Target, a bacterial NAD(P)-dependent oxidoreductase of the SDR family (possibly one domain of it): MKTIFITGASRGFGKLWVEALLKRGDNVAATSRTIAAYKDLTEQYPTQFLPIQLDITDKKAVTEAVNNAHRHFGSLDVVINNAGYGLFGAIEEAGEQETKDIFEANVFGTLWVTQAALPIFRAQKSGHIIQLSSVLGVWTLPGQTSAN

Starting design, a 75-residue minibinder: SPTVVRLPMFVDDLLVEIIVAIKKGEIVTKTVKVDGFTVNVRARFEGNNIIAHTVITSDDPDDDFRLEIDWLITV

Predicted starting complex, target first:
Amino acid sequence: MKTIFITGASRGFGKLWVEALLKRGDNVAATSRTIAAYKDLTEQYPTQFLPIQLDITDKKAVTEAVNNAHRHFGSLDVVINNAGYGLFGAIEEAGEQETKDIFEANVFGTLWVTQAALPIFRAQKSGHIIQLSSVLGVWTLPGQTSAN
Amino acid sequence: SPTVVRLPMFVDDLLVEIIVAIKKGEIVTKTVKVDGFTVNVRARFEGNNIIAHTVITSDDPDDDFRLEIDWLITV
């Protein structure tokens, strides 16, 4: 049994991960800007699952969310930074400045989660961070998407 | 330790260098020392994704701190 904190897991790949972890018997704290998509999981796993409404770009809120999950379950074993996974698609459709703003917001949100977890991991003498990213699309400017 | 909090930012910089240069079929390993910690990064393609596994340990033999950072990078 492990305690997992995962960001942006209300749909897609992240939601599949949450479902698998809960079925395995793990504790899961999962964030989203809206928590309506977590209703079924909250009802099905009332003691194992902690839904957290979170704007990942708000450093203070991120720190509070990570600490909340740690206090709620009594430990924190794994952090999965999933919130930035959709950034790749935005590059193809967004302007250059908009793309930079989206990238910076998602990178800082991931950084804030990691920074909040590290003191906990240091006290435990262990931790595991899983980063999900689509970084190659981010390194190309809008209108220069021939590389993949 | 304030130093431990900064290590993931350093790892991200190493990963950017690796990701730009890595080729399919290649395993890239880099080891660096930062402020009394050893950072080891091992990266390769898994299909069309890049998998990077990072292990951070203390250089102090009396400190058994261990942090793993795994990246799954869709390309």

The site comprises a target strand from Ser126 to Ser134, the loop after it, and helical surfaces that include Tyr85 and the stretch from Leu111 to Arg122. The binder's sixth strand, Arg66 to Thr74, pairs with the target strand through backbone hydrogen bonds. Its first strand lies against the helix, and its second reaches the loop. Below, residues numbered up to 75 are the binder's, and those from 85 upward are the target's.

All structures and binding outcomes here are computed predictions, with no measured affinities behind them. Each trial edits the working design, which is initially the starting sequence.

## Trial 1: positions 1, 19 and 67

The edits are Ser1 to Asp, Ile19 to Arg and Leu67 to Arg. Ser1 lies off the interface, Ile19 touches Val135, and Leu67 rests against Phe121, Gly127 and Ile129. The prediction is a much worse binder, and the edits are dropped. The variant cannot be placed reliably on the target. A charge in Leu67's hydrophobic pocket is a plausible cause, although no edit is isolated.

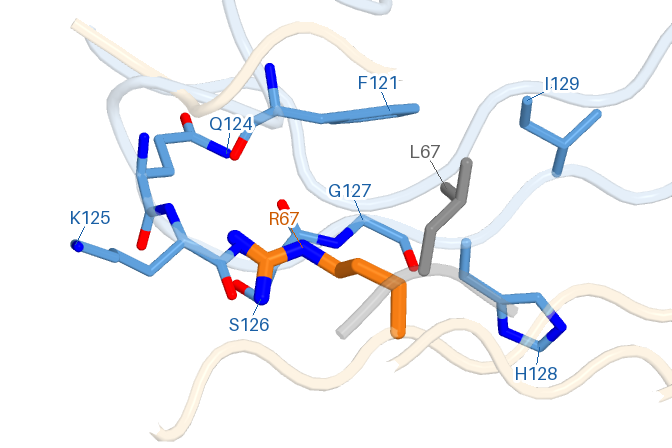
Leu67 to Arg, with the variant overlaid on the earlier pose, shows the old side chain in gray, the new in orange, and target residues including Phe121, Gly127 and Ile129 in blue. In every panel, a dashed line is a polar contact in that particular model; the discussion ignores those that don't recur across predictions.

## Trial 2: position 67

Leu67, in the pocket of Phe121, Gly127 and Ile129, changes to Met. The change seems to hurt predicted binding, so Leu stays. Met keeps these neighbors and reaches Leu118, but Arg66 loses its backbone hydrogen bond to Gly127. The longer side chain may gain its reach at the expense of strand pairing.

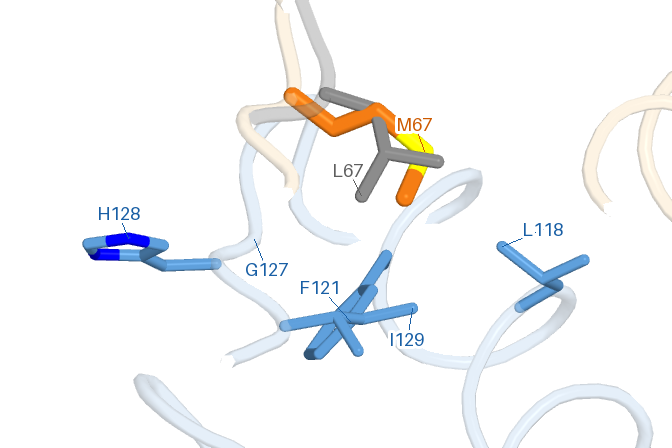
Leu67 to Met is shown with Leu118, Phe121, Gly127 and Ile129.

## Trial 3: position 70

The edit is Asp70 to Ala. Asp70 hydrogen-bonds to His128 and pairs through its backbone with Ile129 and Gln131. With Ala built in, the binder is predicted to be a far looser partner, and Asp is retained. No dependable binding mode emerges. Because Ala can make the same backbone bonds, the loss probably reflects the missing carboxylate beside His128.

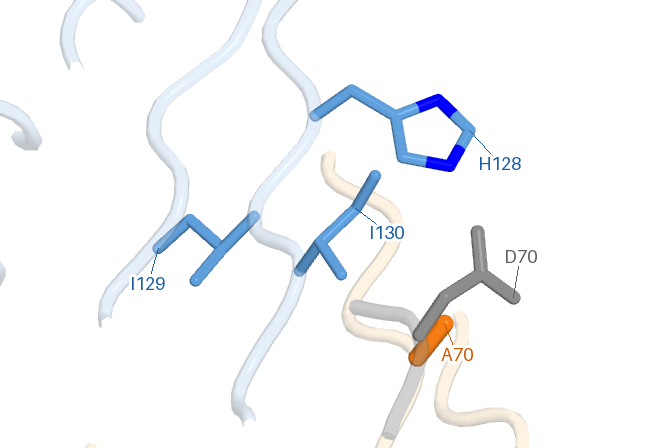
Asp70 to Ala is shown with His128, Ile129 and Ile130.

## Trial 4: position 74

Thr74 changes to Ile. It ends the paired strand, hydrogen-bonding to Tyr85 and to Ser133 and Ser134. The modelled interface is likely better than that of the working design, and Ile is carried forward. Ile lies against Tyr85 and pairs with Ser133 and Val135. The binder repositions, bringing Asp12 to Leu141 and both Ile19 and Trp71 to Val138. The aromatic ring of Tyr85 apparently suits a hydrophobic neighbor better than a hydroxyl.

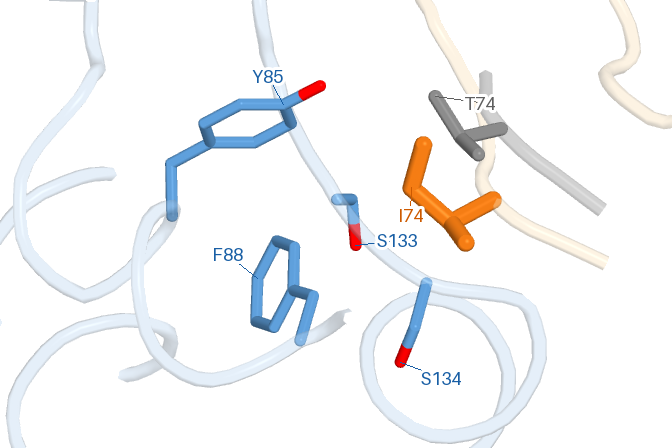
Thr74 to Ile is shown with Tyr85, Phe88, Ser133 and Ser134.

## Trial 5: position 21

The edit is Ala21 to Glu, at a second-strand position with no persistent target contact. The variant is predicted to be a better binder and becomes the working design. Glu21 also stays off the target, but the binder settles differently. Phe10 gains Thr114, Gln115 and Leu118, while Pro8 leaves Leu118, Asp12 leaves Leu141 and Val16 leaves Trp139. Seating Phe10 on the helix may supply the benefit, but the contacts do not explain how Glu21 brings this about.

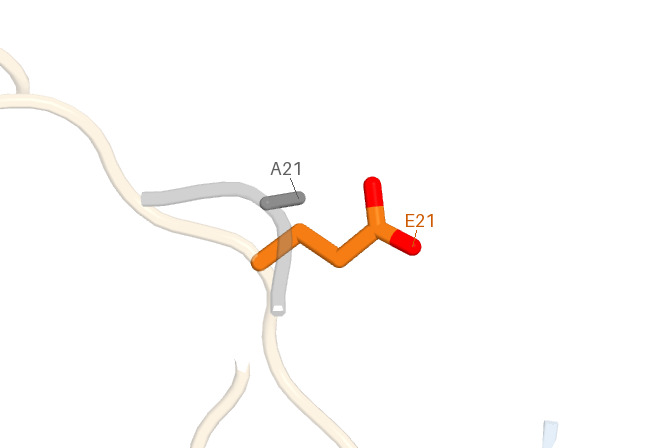
Ala21 to Glu is shown, with no target residue near enough to draw.

## Trial 6: positions 16, 17 and 18

The edits are Val16 to Phe, Glu17 to Leu and Ile18 to Tyr. Of these second-strand residues, only Glu17 reaches the target, grazing Trp139. Together the changes seem to hurt modelled binding, and they are discarded. None of the new side chains engages the target, although Ile73 gains Val138. The added hydrophobic bulk finds no partner, but the contacts offer no clear cause for the decline.

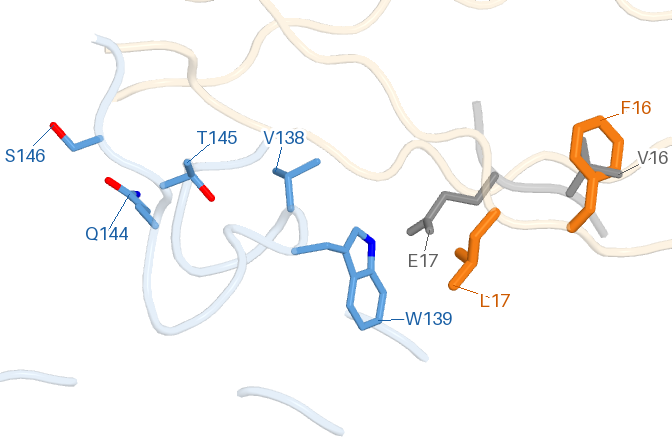
Glu17 to Leu and Val16 to Phe are shown with Val138, Trp139, Gln144, Thr145 and Ser146.

## Trial 7: positions 8, 13 and 64

The edits are Pro8 to Phe, Asp13 to Gly and Asp64 to Asn. Pro8 lies against Trp139, Asp13 is off the interface, and Asp64 forms a salt bridge with Lys125. The target is expected to find this a much looser partner, so the working design stands. Phe8 still meets Trp139, but neutral Asn64 only brushes Lys125. The binder moves, parting Ile73 from Ser134 and Val135, and Val75 from Val135. Both the lost charge pair and the bulk at position 8 could contribute.

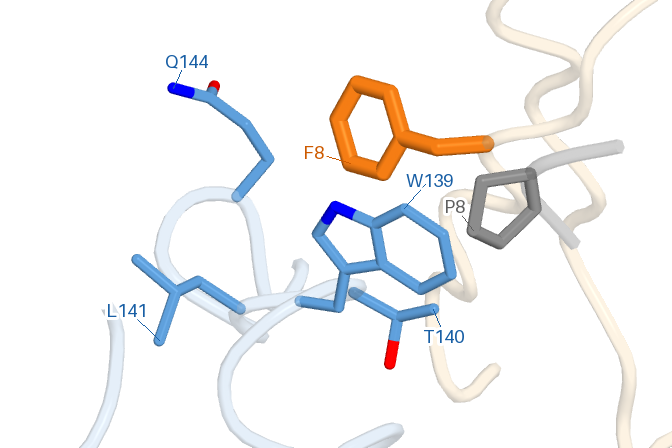
Pro8 to Phe is shown with Trp139, Thr140, Leu141 and Gln144.

## Trial 8: position 19

Ile19, which by now has no lasting target contact, changes to Arg. The predicted interface is about as good as that of the working design, and Ile is kept. Arg makes no stable contact either, which probably explains the tolerance. This turns suspicion in trial 1 toward Arg67, although Ile19 then touched Val135.

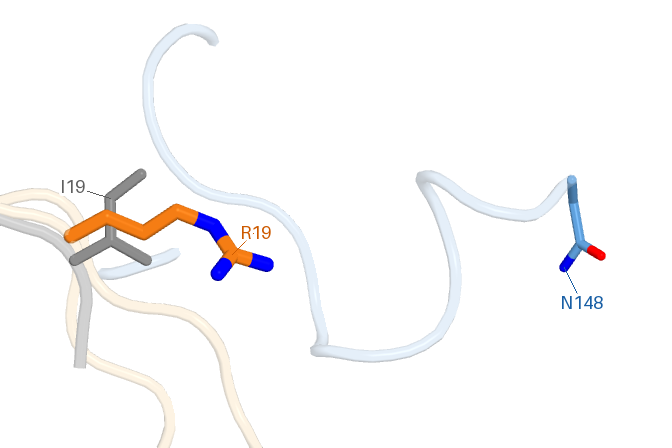
Ile19 to Arg is shown with Asn148.

## Trial 9: positions 16, 17 and 72

The edits are Val16 to Lys, Glu17 to Phe and Leu72 to Ser. Val16 is clear of the target, Glu17 skims Trp139, and Leu72 pairs through its backbone with Gln131 and Ser133. The result is probably a far worse binder by prediction, and it is set aside. No trustworthy complex is obtained. A small polar residue may weaken the pairing strand, but the other edits could be equally responsible.

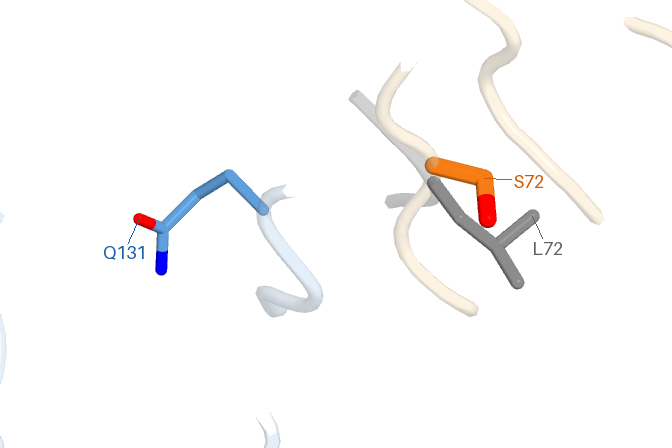
Leu72 to Ser is shown with Gln131, the variant overlaid on the earlier pose.

## Trial 10: positions 23, 35 and 72

The edits are Lys23 to Arg, Asp35 to Asn and Leu72 to Phe. The first two positions lie in loops away from the target, and Leu72 is backbone-paired with Gln131 and Ser133. The changes seem to help predicted binding, and all are carried forward. Phe72 keeps the same pairing, and the loop residues remain out of contact. Phe is a good strand former, but no new contact explains the gain or singles out an edit.

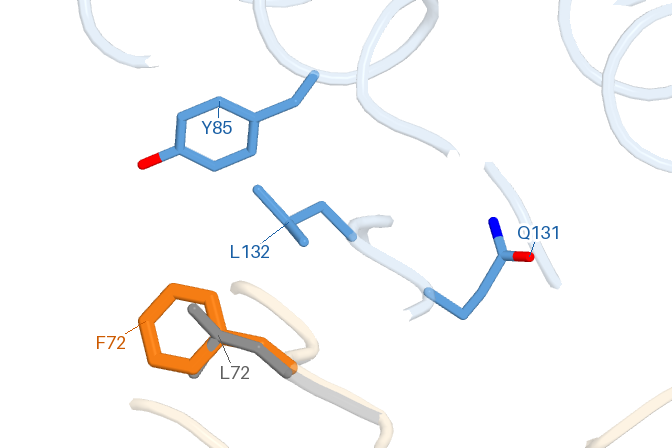
Leu72 to Phe is shown with Tyr85, Gln131 and Leu132.

## Trial 11: positions 15, 65 and 74

The edits are Leu15 to Pro, Phe65 to Tyr and Ile74 to Leu. Leu15 has no regular partner, Phe65 touches Phe121, Arg122 and Lys125, and Ile74 touches Tyr85 and Ser134. With these edits, the binder is predicted to be a tighter partner, and it becomes the working design. Pro15 meets Leu141 and Gln144 and makes a backbone bond with Thr145. Tyr65 keeps the same neighbors, while Leu74 adds Phe88 and preserves its strand pairing. The new loop contacts and the fuller aromatic patch may both contribute.

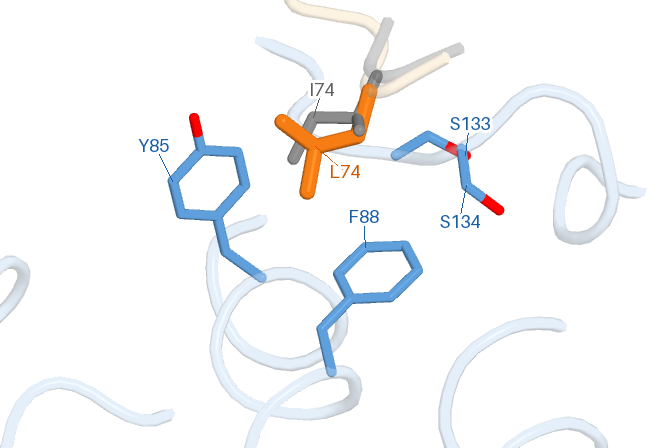
Ile74 to Leu is shown with Tyr85, Phe88, Ser133 and Ser134.

## Trial 12: position 6

The edit is Arg6 to Ile, on the first strand, where Arg only brushes Val138. The computed interface is likely worse than that of the working design, so Arg stays. Ile makes no firm contact. Elsewhere, Asp64 loses its salt bridge with Lys125, and Ile73 loses Ser134 and Val135. These losses suggest that Arg6 supports the binding arrangement indirectly.

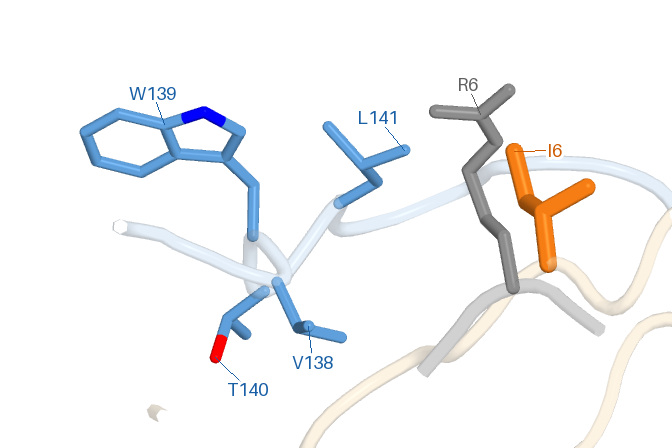
Arg6 to Ile is shown with Val138, Trp139, Thr140 and Leu141.

## Trial 13: position 12

Asp12, a loop residue in marginal contact with Arg122, changes to Tyr. This is probably a neutral change for predicted binding, and it is not adopted. Tyr12 lies against Arg122 and forms a hydrogen bond with it involving the backbone, and Arg6 engages Val138. However, Tyr65 loses Phe121, so gains and losses may cancel.

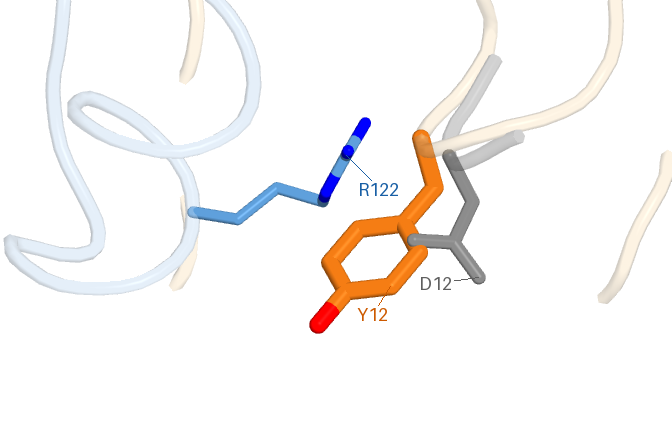
Asp12 to Tyr is shown with Arg122.

## Trial 14: positions 6, 10 and 68

The edits are Arg6 to Gln, Phe10 to Leu and Glu68 to Gln. Arg6 grazes Val138. Phe10 sits among Leu111, Thr114, Gln115, Leu118, Trp139 and Leu141, and Glu68 touches His128 while pairing with Gly127 and Ile129. The changes seem to hurt computed binding and are dropped. Gln68 preserves its contacts, Gln6 meets Val138, and Asp70 moves against His128. Leu10, however, misses Thr114 and Trp139, and the Asp64 salt bridge disappears. Leu may underfill the pocket, though replacing Arg6 could also account for the decline.

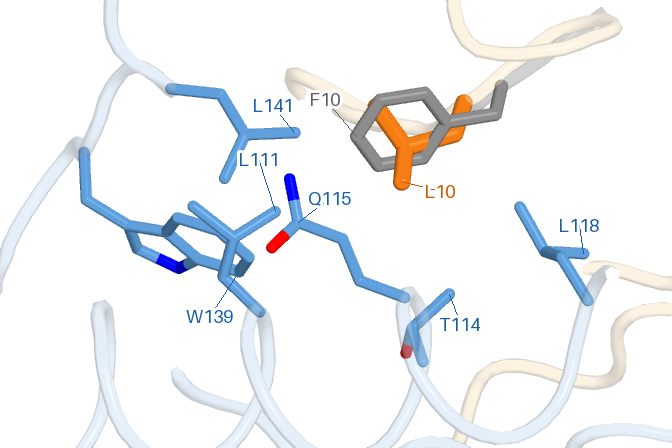
Phe10 to Leu is shown with Leu111, Thr114, Gln115, Leu118, Trp139 and Leu141.

## Trial 15: positions 8, 10 and 68

The edits are Pro8 to Ala, Phe10 to Tyr and Glu68 to Gln. Pro8 rests on Val138 and Trp139, Phe10 bridges the helix and the loop, and Glu68 lies beside His128. The target is predicted to find this a far looser partner, and the edits are discarded. Gln68 again keeps its contacts, but Ala8 has none. Tyr10 stays on the helix and hydrogen-bonds to Gln115, yet loses Trp139 and Leu141, and Tyr65 loses Phe121. The new hydrogen bond apparently cannot offset the lost hydrophobic contact with the loop.

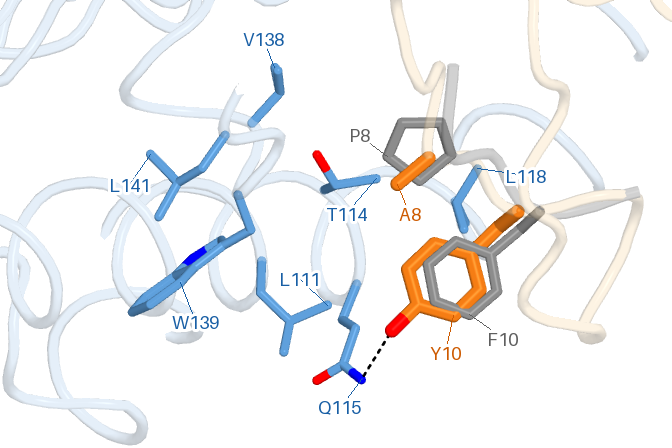
Phe10 to Tyr and Pro8 to Ala are shown with Leu111, Gln115, Leu118, Val138, Trp139 and Leu141.

## Trial 16: positions 6, 17 and 75

The edits are Arg6 to Leu, Glu17 to Gln and Val75 to Phe. Arg6 and Val75 lightly touch Val138 and Val135, respectively. Glu17 now hydrogen-bonds to Gln144 and pairs with Thr145 and Ala147. The modelled interface is likely poorer than that of the working design, which is retained. Leu6 and Gln17 are out of contact, and Phe75 remains marginal. The binder is displaced, separating Asp64 from Lys125 and Ile73 from Ser134. The lost Glu17 bonds may matter, but the other losses resemble those after replacing Arg6 alone.

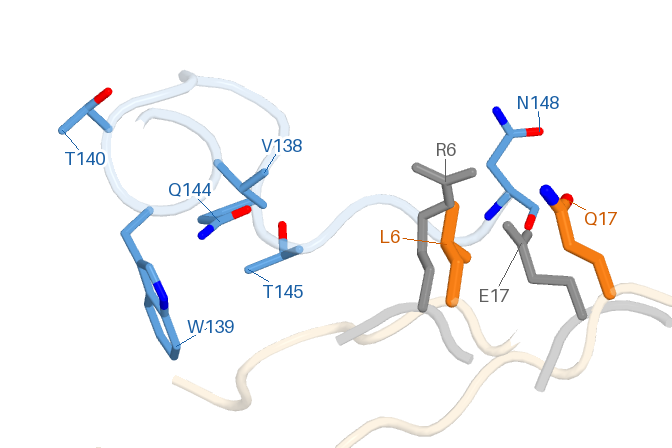
Glu17 to Gln and Arg6 to Leu are shown with Val138, Trp139, Gln144 and Thr145.

## Trial 17: positions 15, 18 and 72

The edits are Pro15 to Val, Ile18 to Leu and Phe72 to Leu. Pro15 engages Leu141, Gln144 and Thr145, Ile18 skims Ala147 and Asn148, and Phe72 now covers Ile130 and Leu132. The prediction is a worse binder, and the edits are not kept. Val15 retains only Gln144, Leu18 is out of contact, and Leu72 keeps only its backbone pairing. The Asp64 salt bridge is also lost. Reduced contact with both the loop and the strand is a likely cause.

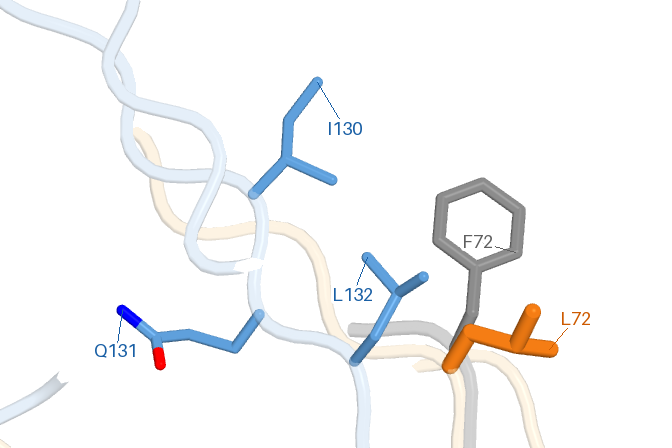
Phe72 to Leu is shown with Ile130, Gln131 and Leu132.

## The resulting design

The best design overall is that of trial 11: SPTVVRLPMFVDDLPVEIIVEIRKGEIVTKTVKVNGFTVNVRARFEGNNIIAHTVITSDDPDDDYRLEIDWFILV

It differs from the start by Leu15 to Pro, Ala21 to Glu, Lys23 to Arg, Asp35 to Asn, Phe65 to Tyr, Leu72 to Phe and Thr74 to Leu. It is predicted to bind far better than the starting design, and its interface is modelled with confidence.

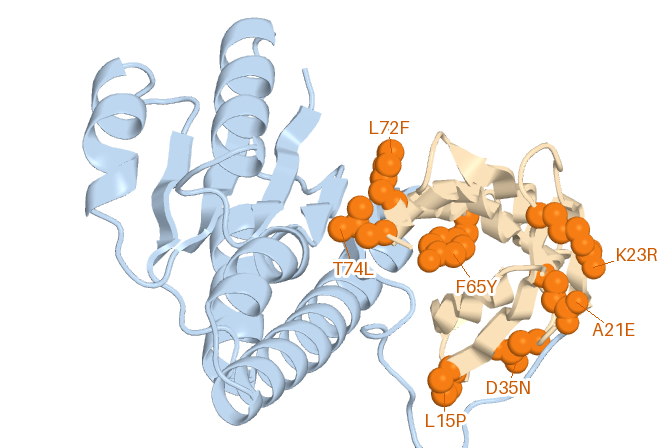
The whole final complex shows the target in pale blue, the binder in pale orange, and side chains that differ from the start as orange spheres.

## What the target wants

The predictions favor a binder strand, from position 66 to 74, that pairs continuously with the target from Lys125 to Val135. Along it, they favor Leu67 in the pocket of Phe121 and Ile129, Asp70 against His128, and an aliphatic residue at 74 beside Tyr85 and Phe88. Single edits support these choices. The best design also has Phe72 over Ile130 and Leu132, an aromatic ring at 65 by Phe121 and Arg122, and Asp64 paired with Lys125, a salt bridge missing from several weaker variants.

On the first two strands, the predictions favor Phe10 between the helix and Trp139, Pro8 on Val138 and Trp139, and Pro15 and Glu17 along Leu141 to Ala147. These preferences rest on combined edits and are less certain. Arg6 and Glu21 are also favored, despite making little or no contact.

Changes to avoid are Met at 67, Ala at 70 and Ile at 6. Grouped edits also caution against a charge at 67, Ser at 72, and replacing Pro8 or Phe10. An added contact does not by itself improve predicted binding, particularly when strand pairing or hydrophobic contact is lost elsewhere.